# Side chains at the interface of a YkuS minibinder

The target is a YkuS family protein from Clostridia, possibly a single domain of it. Its binding site centres on the helix nearest the C terminus and the flanking loops.

Target sequence: MPRRVAVEKDLSAIGDHLAENGLEVERVDMTDLTPSRLQGYGAVVISGQTTNFMGMEDIKAKVPVIEAAGKTADEITAMVKERLLLQD

Starting minibinder, 93 residues: SEESPAEDRDIMRELAQDFAKLLERYAEGPVGKAAEPLPGAEEVKRLLREVEALQEQLKNPNLSAEEDEAILQQLKTIARQLFRILEEIRAAN

In silico complex, binder last:
Amino acid sequence: MPRRVAVEKDLSAIGDHLAENGLEVERVDMTDLTPSRLQGYGAVVISGQTTNFMGMEDIKAKVPVIEAAGKTADEITAMVKERLLLQD
Amino acid sequence: SEESPAEDRDIMRELAQDFAKLLERYAEGPVGKAAEPLPGAEEVKRLLREVEALQEQLKNPNLSAEEDEAILQQLKTIARQLFRILEEIRAAN
């Protein structure tokens, strides 16, 4: 699905904004992301907070990751759309 | 995963609208109010006009599939350029 996006559960306002912009948002716990679940997303939005999970490099290798820290919801939305447009 | 050309056109149109809104917001922020033009703002405006022209070309029903794809690739190249310039404007803000 070209418009399908995983959003970290704590980013509820950003998830709402993305959904209002026509994106298919799934709210996920970052500890529950597996390689098989990543195949369904065009992008993953995370808070950028804290601890590098051991699997984060594997996730970044498979799907675009956007860190929300320091960005407005409009900026994140444009970044998500750009990733979806350019992804093969 | 196969991209639908209609979905790519829709995403590009929405992204162009988003870029225009972001430029407007940055112009109203502290950097824009400093009475100095935003760096790259004229290039963003020029690129958005080019997007409009390419989107108009896509309305031609006589385009071959190869011509349609070439126009879409030009739009994707412009999207990369627009994103880079707006990131520079955001970082200055």
């Amino acid at each position: 699905m070209p418009r399908r996006v995983a959003v970290e559960k704590d980013l509820s306002a950003i998830g709402d904004h993305l959904a209002e912009n026509g994106l298919e948002v799934e709210r996920v716990d970052m500890t529950d992301l597996t390689p098989s679940r990543l195949q369904g997303y065009g992008a993953v939005v995370i808070s950028g907070q804290t601890t590098n999970f051991m699997g984060m490099e594997d996730i970044k290798a498979k799907v675009p990751v956007i860190e929300a820290a320091g960005k407005t919801a409009d900026e994140i939305t444009a970044m998500v759309k750009e990733r979806l447009l350019l992804q093969d | 995963s196969e991209e639908s050309p209609a979905e790519d056109r829709d995403i590009m149109r929405e992204l162009a609208q988003d870029f225009a809104k972001l430029l407007e917001r940055y112009a109203e922020g502290p950097v824009g109010k400093a009475a100095e033009p935003l760096p790259g703002a004229e290039e963003v405006k020029r690129l958005l006009r080019e997007v409009e022209a390419l989107q108009e070309q896509l309305k031609n029903p006589n385009l071959s599939a190869e011509e349609d794809e070439a126009i879409l690739q030009q739009l994707k190249t412009i999207a990369r350029q627009l994103f880079r310039i707006l990131e520079e404007i955001r970082a200055a803000n």

All structures and binding effects here are computed predictions rather than laboratory measurements. Each mutant is made from, and compared with, the best design so far, called the incumbent. The first incumbent is the starting design, which meets the target with helices 1 and 3.

## K76Y and E87I

Problem: What is the expected affinity change for the K76Y, E87I mutant?

Solution: A decrease. In binder helix 3, Lys76 rests against target Leu85 and Leu86, while Glu87 only grazes target Met79. Lysine can suit such a greasy patch because a long hydrocarbon stem carries its charge. The mutant has no reliable bound model, and this pair alone cannot show which edit is responsible.

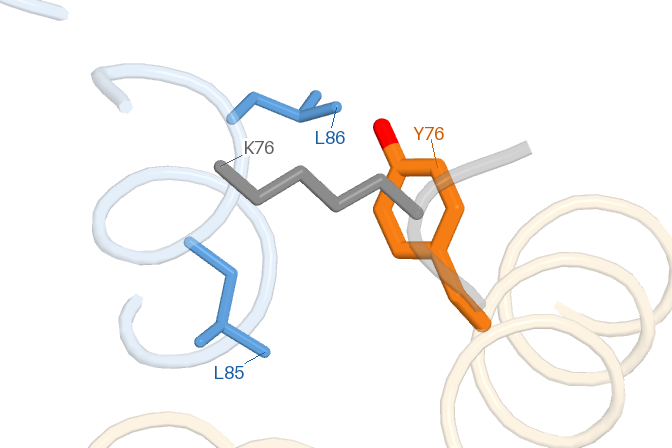
K76Y beside target Leu85 and Leu86, with the old side chain gray, the new one orange and target residues blue. Dashes in these pictures mark polar contacts in a single prediction; the text goes by what most predictions agree on, which may be fewer bonds.

## R90Q

Problem: Does R90Q make the binder bind the target better?

Solution: No, it is predicted to bind worse. Arg90, in binder helix 3, hydrogen-bonds to the backbone of target Gly70 and lies against target Lys71 and Glu75. Glutamine removes a positive charge near Lys71, but arginine's reach and its attraction to Glu75 probably matter more.

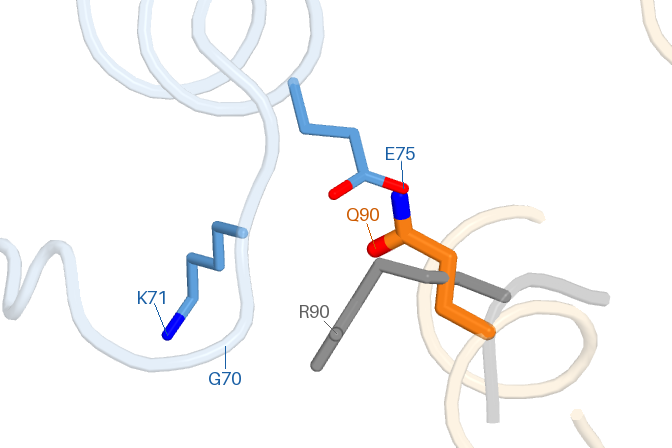
R90Q overlaid on the incumbent's pose, with target Gly70, Lys71 and Glu75.

## F83R and E87W

Problem: Briefly, what do F83R and E87W do to binding?

Solution: They are predicted to impair it. Phe83, in binder helix 3, covers target Met79 and Glu82. Arginine could in principle pair with the glutamate, but it also brings charge to a nonpolar methionine. The bulky tryptophan one turn along may share the blame.

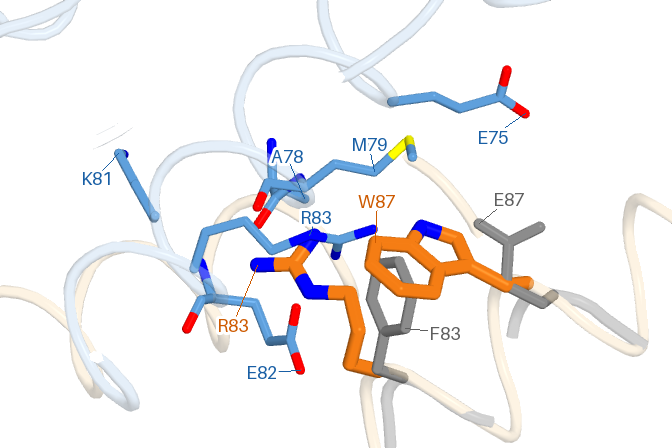
F83R and E87W overlaid on the incumbent's pose, near target Met79, Glu82 and Arg83.

## R25S and F83Q

Problem: What affinity change is expected from R25S with F83Q?

Solution: A decrease. Arg25, in binder helix 1, forms a salt bridge with target Asp74, which a short, neutral serine cannot reproduce. Glutamine meanwhile replaces the ring against target Met79 with a polar amide. Either loss could account for the result.

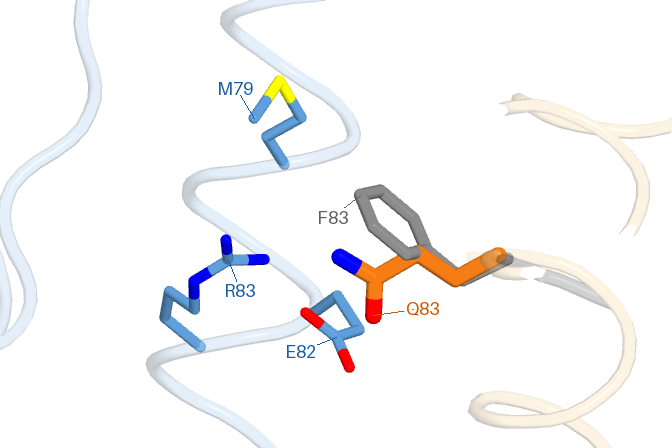
F83Q overlaid on the incumbent's pose, with target Met79, Glu82 and Arg83.

## F83Y and E87I

Problem: Do F83Y and E87I make the binder bind better?

Solution: No, modelled binding is weaker. Tyrosine keeps the ring of binder Phe83 but adds a hydroxyl, which may be costly to bury near target Met79. Isoleucine removes a charge at the interface's edge and favors helices less than some other nonpolar residues do. Their effects cannot be separated here.

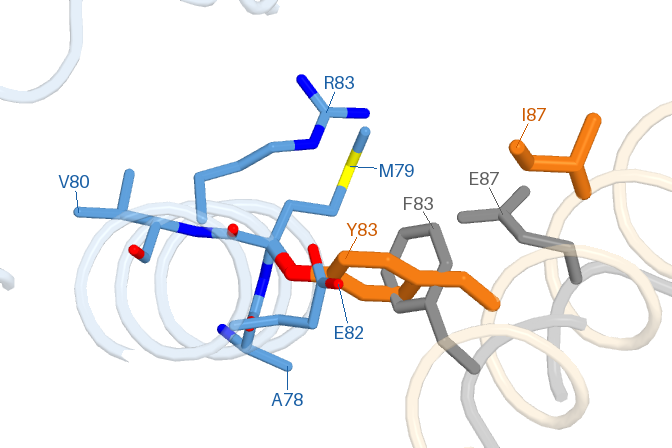
F83Y and E87I near target Ala78, Met79, Glu82 and Arg83.

## R25Y

Problem: In short, how does R25Y affect binding?

Solution: It impairs predicted binding. This edit isolates binder Arg25, the partner of target Asp74. Tyrosine is large and can donate a hydrogen bond, yet it fails to substitute, suggesting that positive charge is what counts. The earlier serine mutant fits that reading.

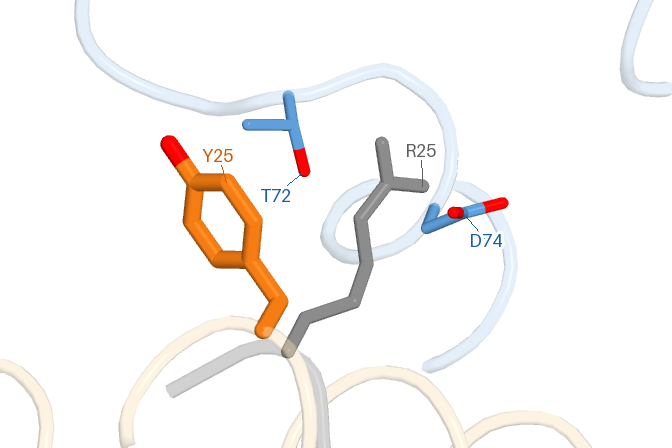
R25Y with target Thr72 and Asp74.

## K76Y

Problem: What is the expected affinity change for K76Y alone?

Solution: A decrease, so this edit is harmful even without E87I. An aromatic ring might seem a natural partner for target Leu85 and Leu86, but the slender, flexible binder Lys76 probably fits against them in a way that rigid tyrosine cannot.

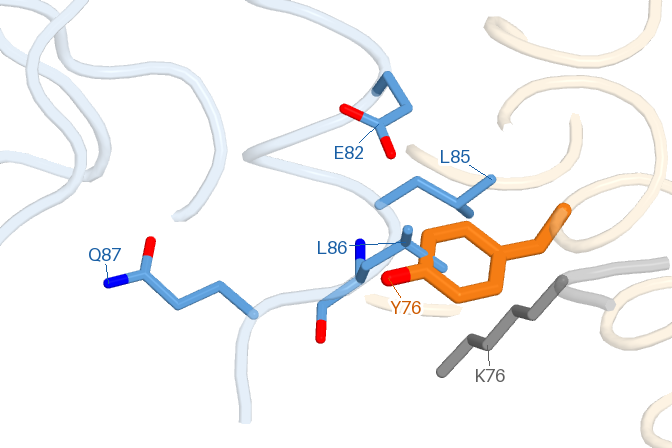
K76Y overlaid on the incumbent's pose, with target Glu82, Leu85 and Leu86.

## F83N and R90A

Problem: Does the binder hold the target better with F83N and R90A?

Solution: No, computed binding is worse. Asparagine offers little of phenylalanine's nonpolar surface to target Met79, and alanine cannot supply arginine's hydrogen bond to target Gly70. Both edits plausibly loosen binder helix 3 from the target.

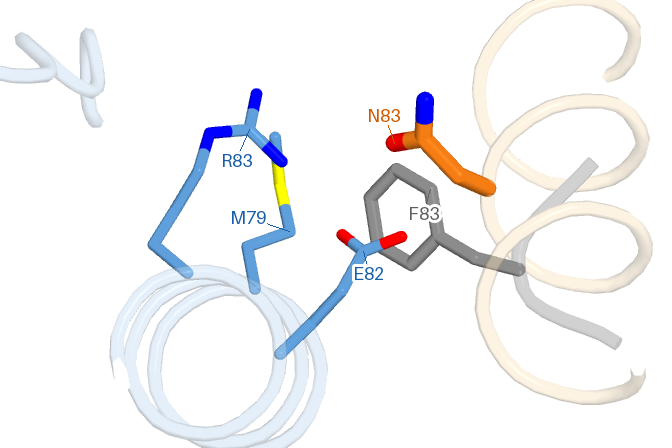
F83N with target Met79, Glu82 and Arg83.

## E3L

Problem: Briefly, what does E3L do to binding?

Solution: It is predicted to improve it. Glu3, in the binder's N-terminal loop, only brushes target Gln87. Leucine instead settles against target Pro2 and Leu84, and binder Glu2 gains a contact with target Asp88. Covering the nonpolar patch likely explains the gain. E3L is carried forward in the new incumbent.

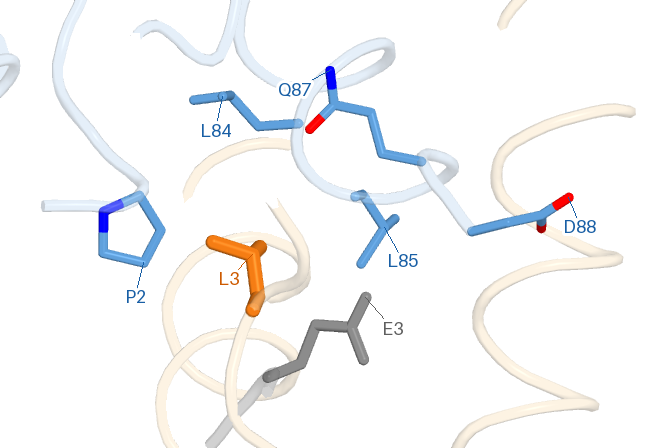
E3L with target Pro2, Leu84, Gln87 and Asp88.

## E14R and E87R

Problem: What affinity change is expected from E14R with E87R?

Solution: A large decrease. Glu14, in binder helix 1, forms salt bridges with target Arg3 and Lys81. Reversing its charge would turn attraction into repulsion. That is the likelier cause, since binder Glu87 hardly meets the target, but neither edit is tested alone.

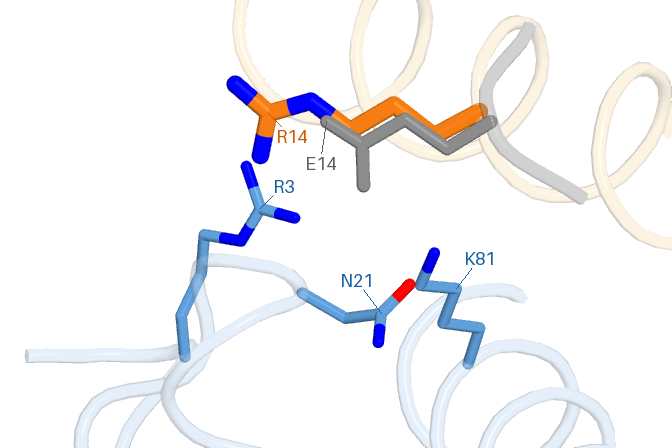
E14R overlaid on the incumbent's pose, with target Arg3, Asn21 and Lys81.

## F83H

Problem: Does F83H make the binder bind better?

Solution: No, it is predicted to bind far worse. Histidine keeps a flat ring but is smaller and more polar than the phenylalanine lying on target Met79 and Glu82. Every replacement tried at binder position 83 adds polarity, and this lone edit is the clearest sign that a nonpolar ring suits the spot.

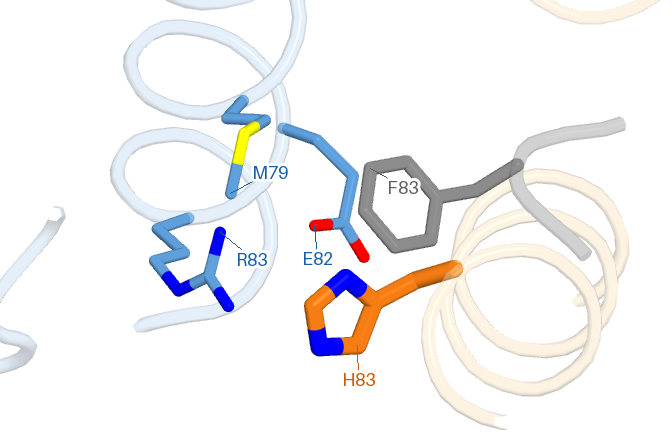
F83H with target Met79, Glu82 and Arg83.

## L22Y

Problem: In short, how does L22Y affect binding?

Solution: It greatly impairs modelled binding. Leu22, in binder helix 1, sits against target Asp74 and Glu75, a reminder that charged residues also offer carbon atoms for packing. Tyrosine may be too long for that space, though the mutant yields no trustworthy complex to confirm this.

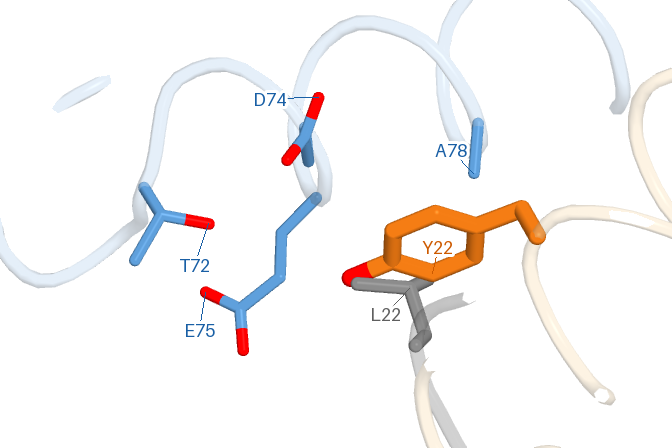
L22Y overlaid on the incumbent's pose, with target Asp74, Glu75 and Ala78.

## E2R and D8E

Problem: What is the expected affinity change for the E2R, D8E mutant?

Solution: A large increase. In the binder's loop, Glu2 contacts target Asp88, whereas Arg2 only skims target Pro2. In binder helix 1, the longer Glu8 keeps aspartate's contact with target Leu85. Elsewhere, binder Leu3 loses target Leu84, and binder Ile11 loses target Arg3 and Leu85.

Relief of repulsion near target Asp88 may help, but the contacts do not explain so large a gain. Both edits enter the incumbent and share the credit.

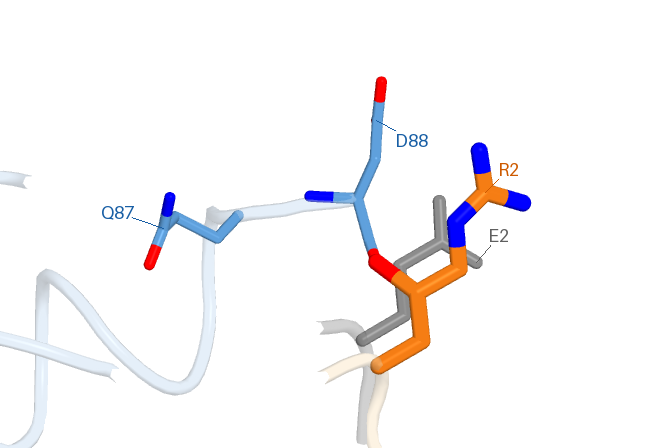
E2R with target Gln87 and Asp88.

## D10E

Problem: Does D10E make the binder bind better?

Solution: No, predicted binding stays about the same. Either acid at this position in binder helix 1 makes only glancing contact with target Arg3, so extra length seems to offer little. Binder Ile11 regains its contact with Arg3, but the incumbent stays, keeping Asp10.

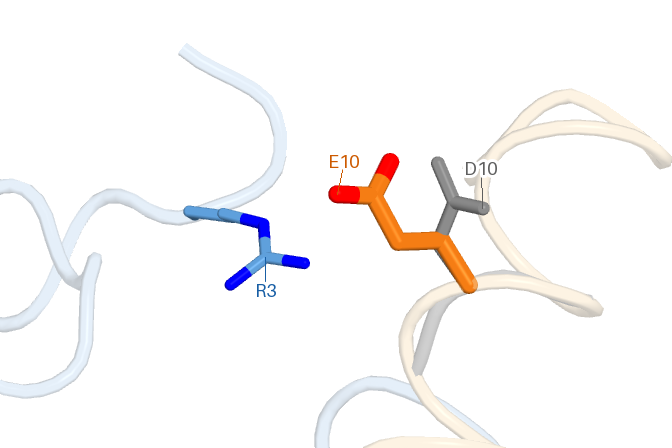
D10E with target Arg3.

## F19L and L72A

Problem: Briefly, what do F19L and L72A do to binding?

Solution: They improve computed binding. Neither Phe19 in binder helix 1 nor Leu72 in helix 3 touches the target consistently. After the edits, Leu19 grazes target Ala78 and Ala72 nestles against target Leu86. Binder Glu8 gains a hydrogen bond to that leucine's backbone, while binder Leu3 and Ile11 recover target Leu84 and Arg3, respectively.

In exchange, target Glu75 loses its contact with binder Leu22 and its hydrogen bond with binder Tyr26, and binder Arg80 leaves target Leu86. The smaller side chains may let the helices settle differently, although neither edit can be credited alone. Both are carried forward.

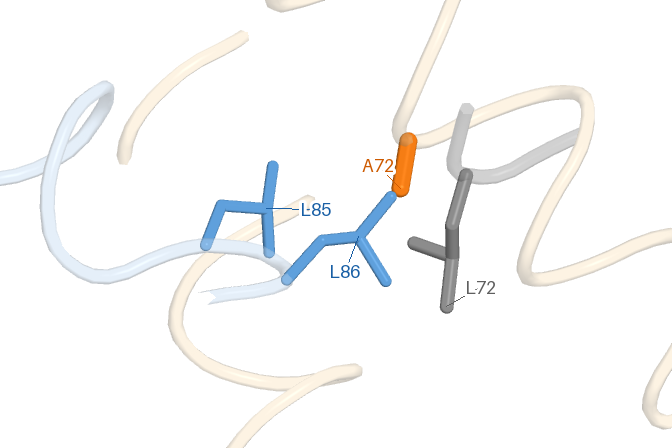
L72A with target Leu85 and Leu86, the earlier binder overlaid on the mutant's pose.

## I11W and M12F

Problem: What affinity change is expected from I11W with M12F?

Solution: A large decrease. In binder helix 1, Ile11 fits among target Arg3, Lys81 and Leu85, and Met12 also leans on Leu85. Aromatic rings keep these positions hydrophobic, so their bulk or shape is the probable trouble. Either or both could crowd the site.

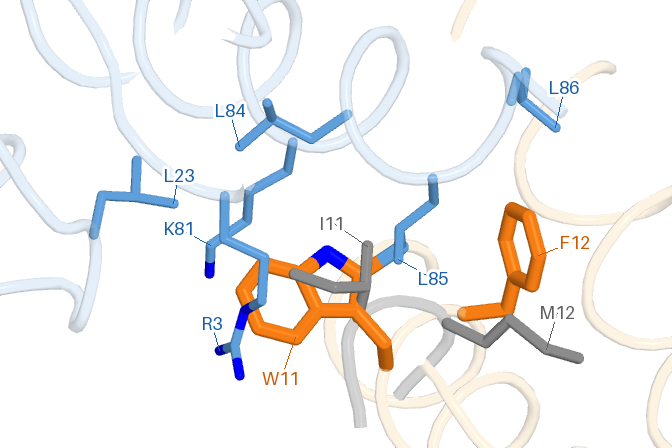
I11W and M12F near target Arg3, Lys81, Leu84 and Leu85.

## S1Y and A72W

Problem: Do S1Y and A72W make the binder bind better?

Solution: No, predicted binding is far worse. Ser1, at the binder's tip, lightly touches target Pro2, Gln39, Gly40 and Gln87, while binder Ala72 sits directly against target Leu86. Tryptophan may obstruct that close approach, consistent with alanine making a contact that leucine does not. A cost from S1Y remains possible.

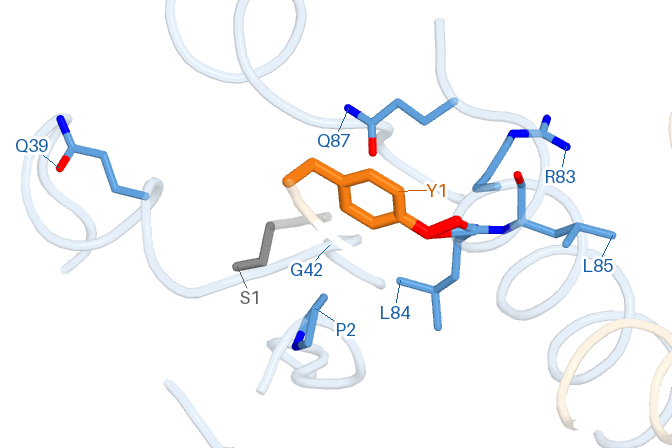
S1Y near target Pro2, Gln39 and Gln87.

## E7V and L86Y

Problem: In short, how do E7V and L86Y affect binding?

Solution: They are predicted to impair it severely. Glu7, in binder helix 1, just reaches target Met1 and Pro2, and the binder's own Leu86, in helix 3, rests on target Glu75. Valine, branched close to the backbone, may weaken its helix, while tyrosine may crowd Glu75. Without a dependable bound model, both explanations are tentative.

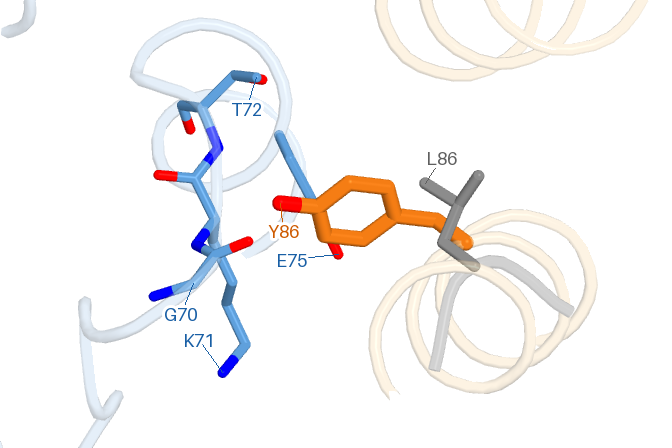
L86Y overlaid on the incumbent's pose, with target Gly70, Lys71, Thr72 and Glu75.

## The resulting design

The best design carries E2R, E3L, D8E, F19L and L72A. It is predicted to bind far better than the start, with a confidently modelled interface.

Final sequence: SRLSPAEERDIMRELAQDLAKLLERYAEGPVGKAAEPLPGAEEVKRLLREVEALQEQLKNPNLSAEEDEAIAQQLKTIARQLFRILEEIRAAN

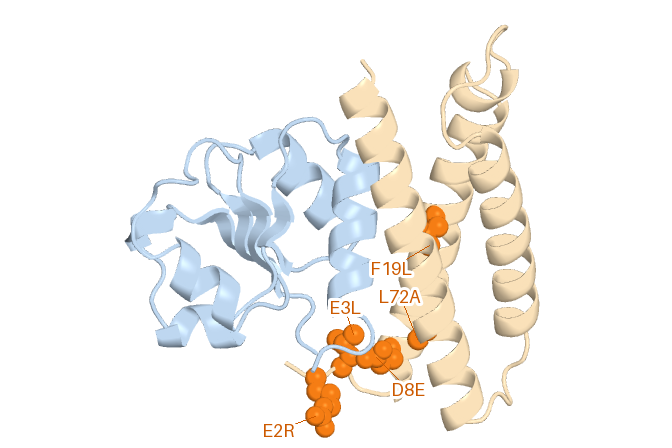
The final complex, with the target pale blue, the binder pale orange and side chains that differ from the start as orange spheres.

## What this target wants from a binder

Along binder helix 1, the predictions favor complementary charges: acidic Glu14 for target Arg3 and Lys81, acidic Asp18 for target Lys81, and basic Arg25 for target Asp74. Binder Ile11, Met12, Leu15 and Leu22 supply medium-sized nonpolar packing, and binder Glu8 reaches the backbone of target Leu86. In the binder's N-terminal loop, hydrophobic Leu3 suits target Pro2 and Leu84.

Along binder helix 3, they favor the nonpolar ring of Phe83 over target Ala78, Met79 and Glu82, flanked by long basic side chains. In the final model, binder Lys76 and Arg80 form salt bridges with target Glu82, as binder Arg90 does with target Glu75. The binder's small Ala72 fits against target Leu86, though it is supported only together with Leu19, just as Glu8 is supported only together with Arg2.

The predictions argue against reversing or removing the paired charges, making binder position 83 more polar, and placing tyrosine at binder positions 22 or 76. Less certainly, since those edits come in pairs, they also disfavor aromatic bulk at binder positions 11, 12, 72 and 86.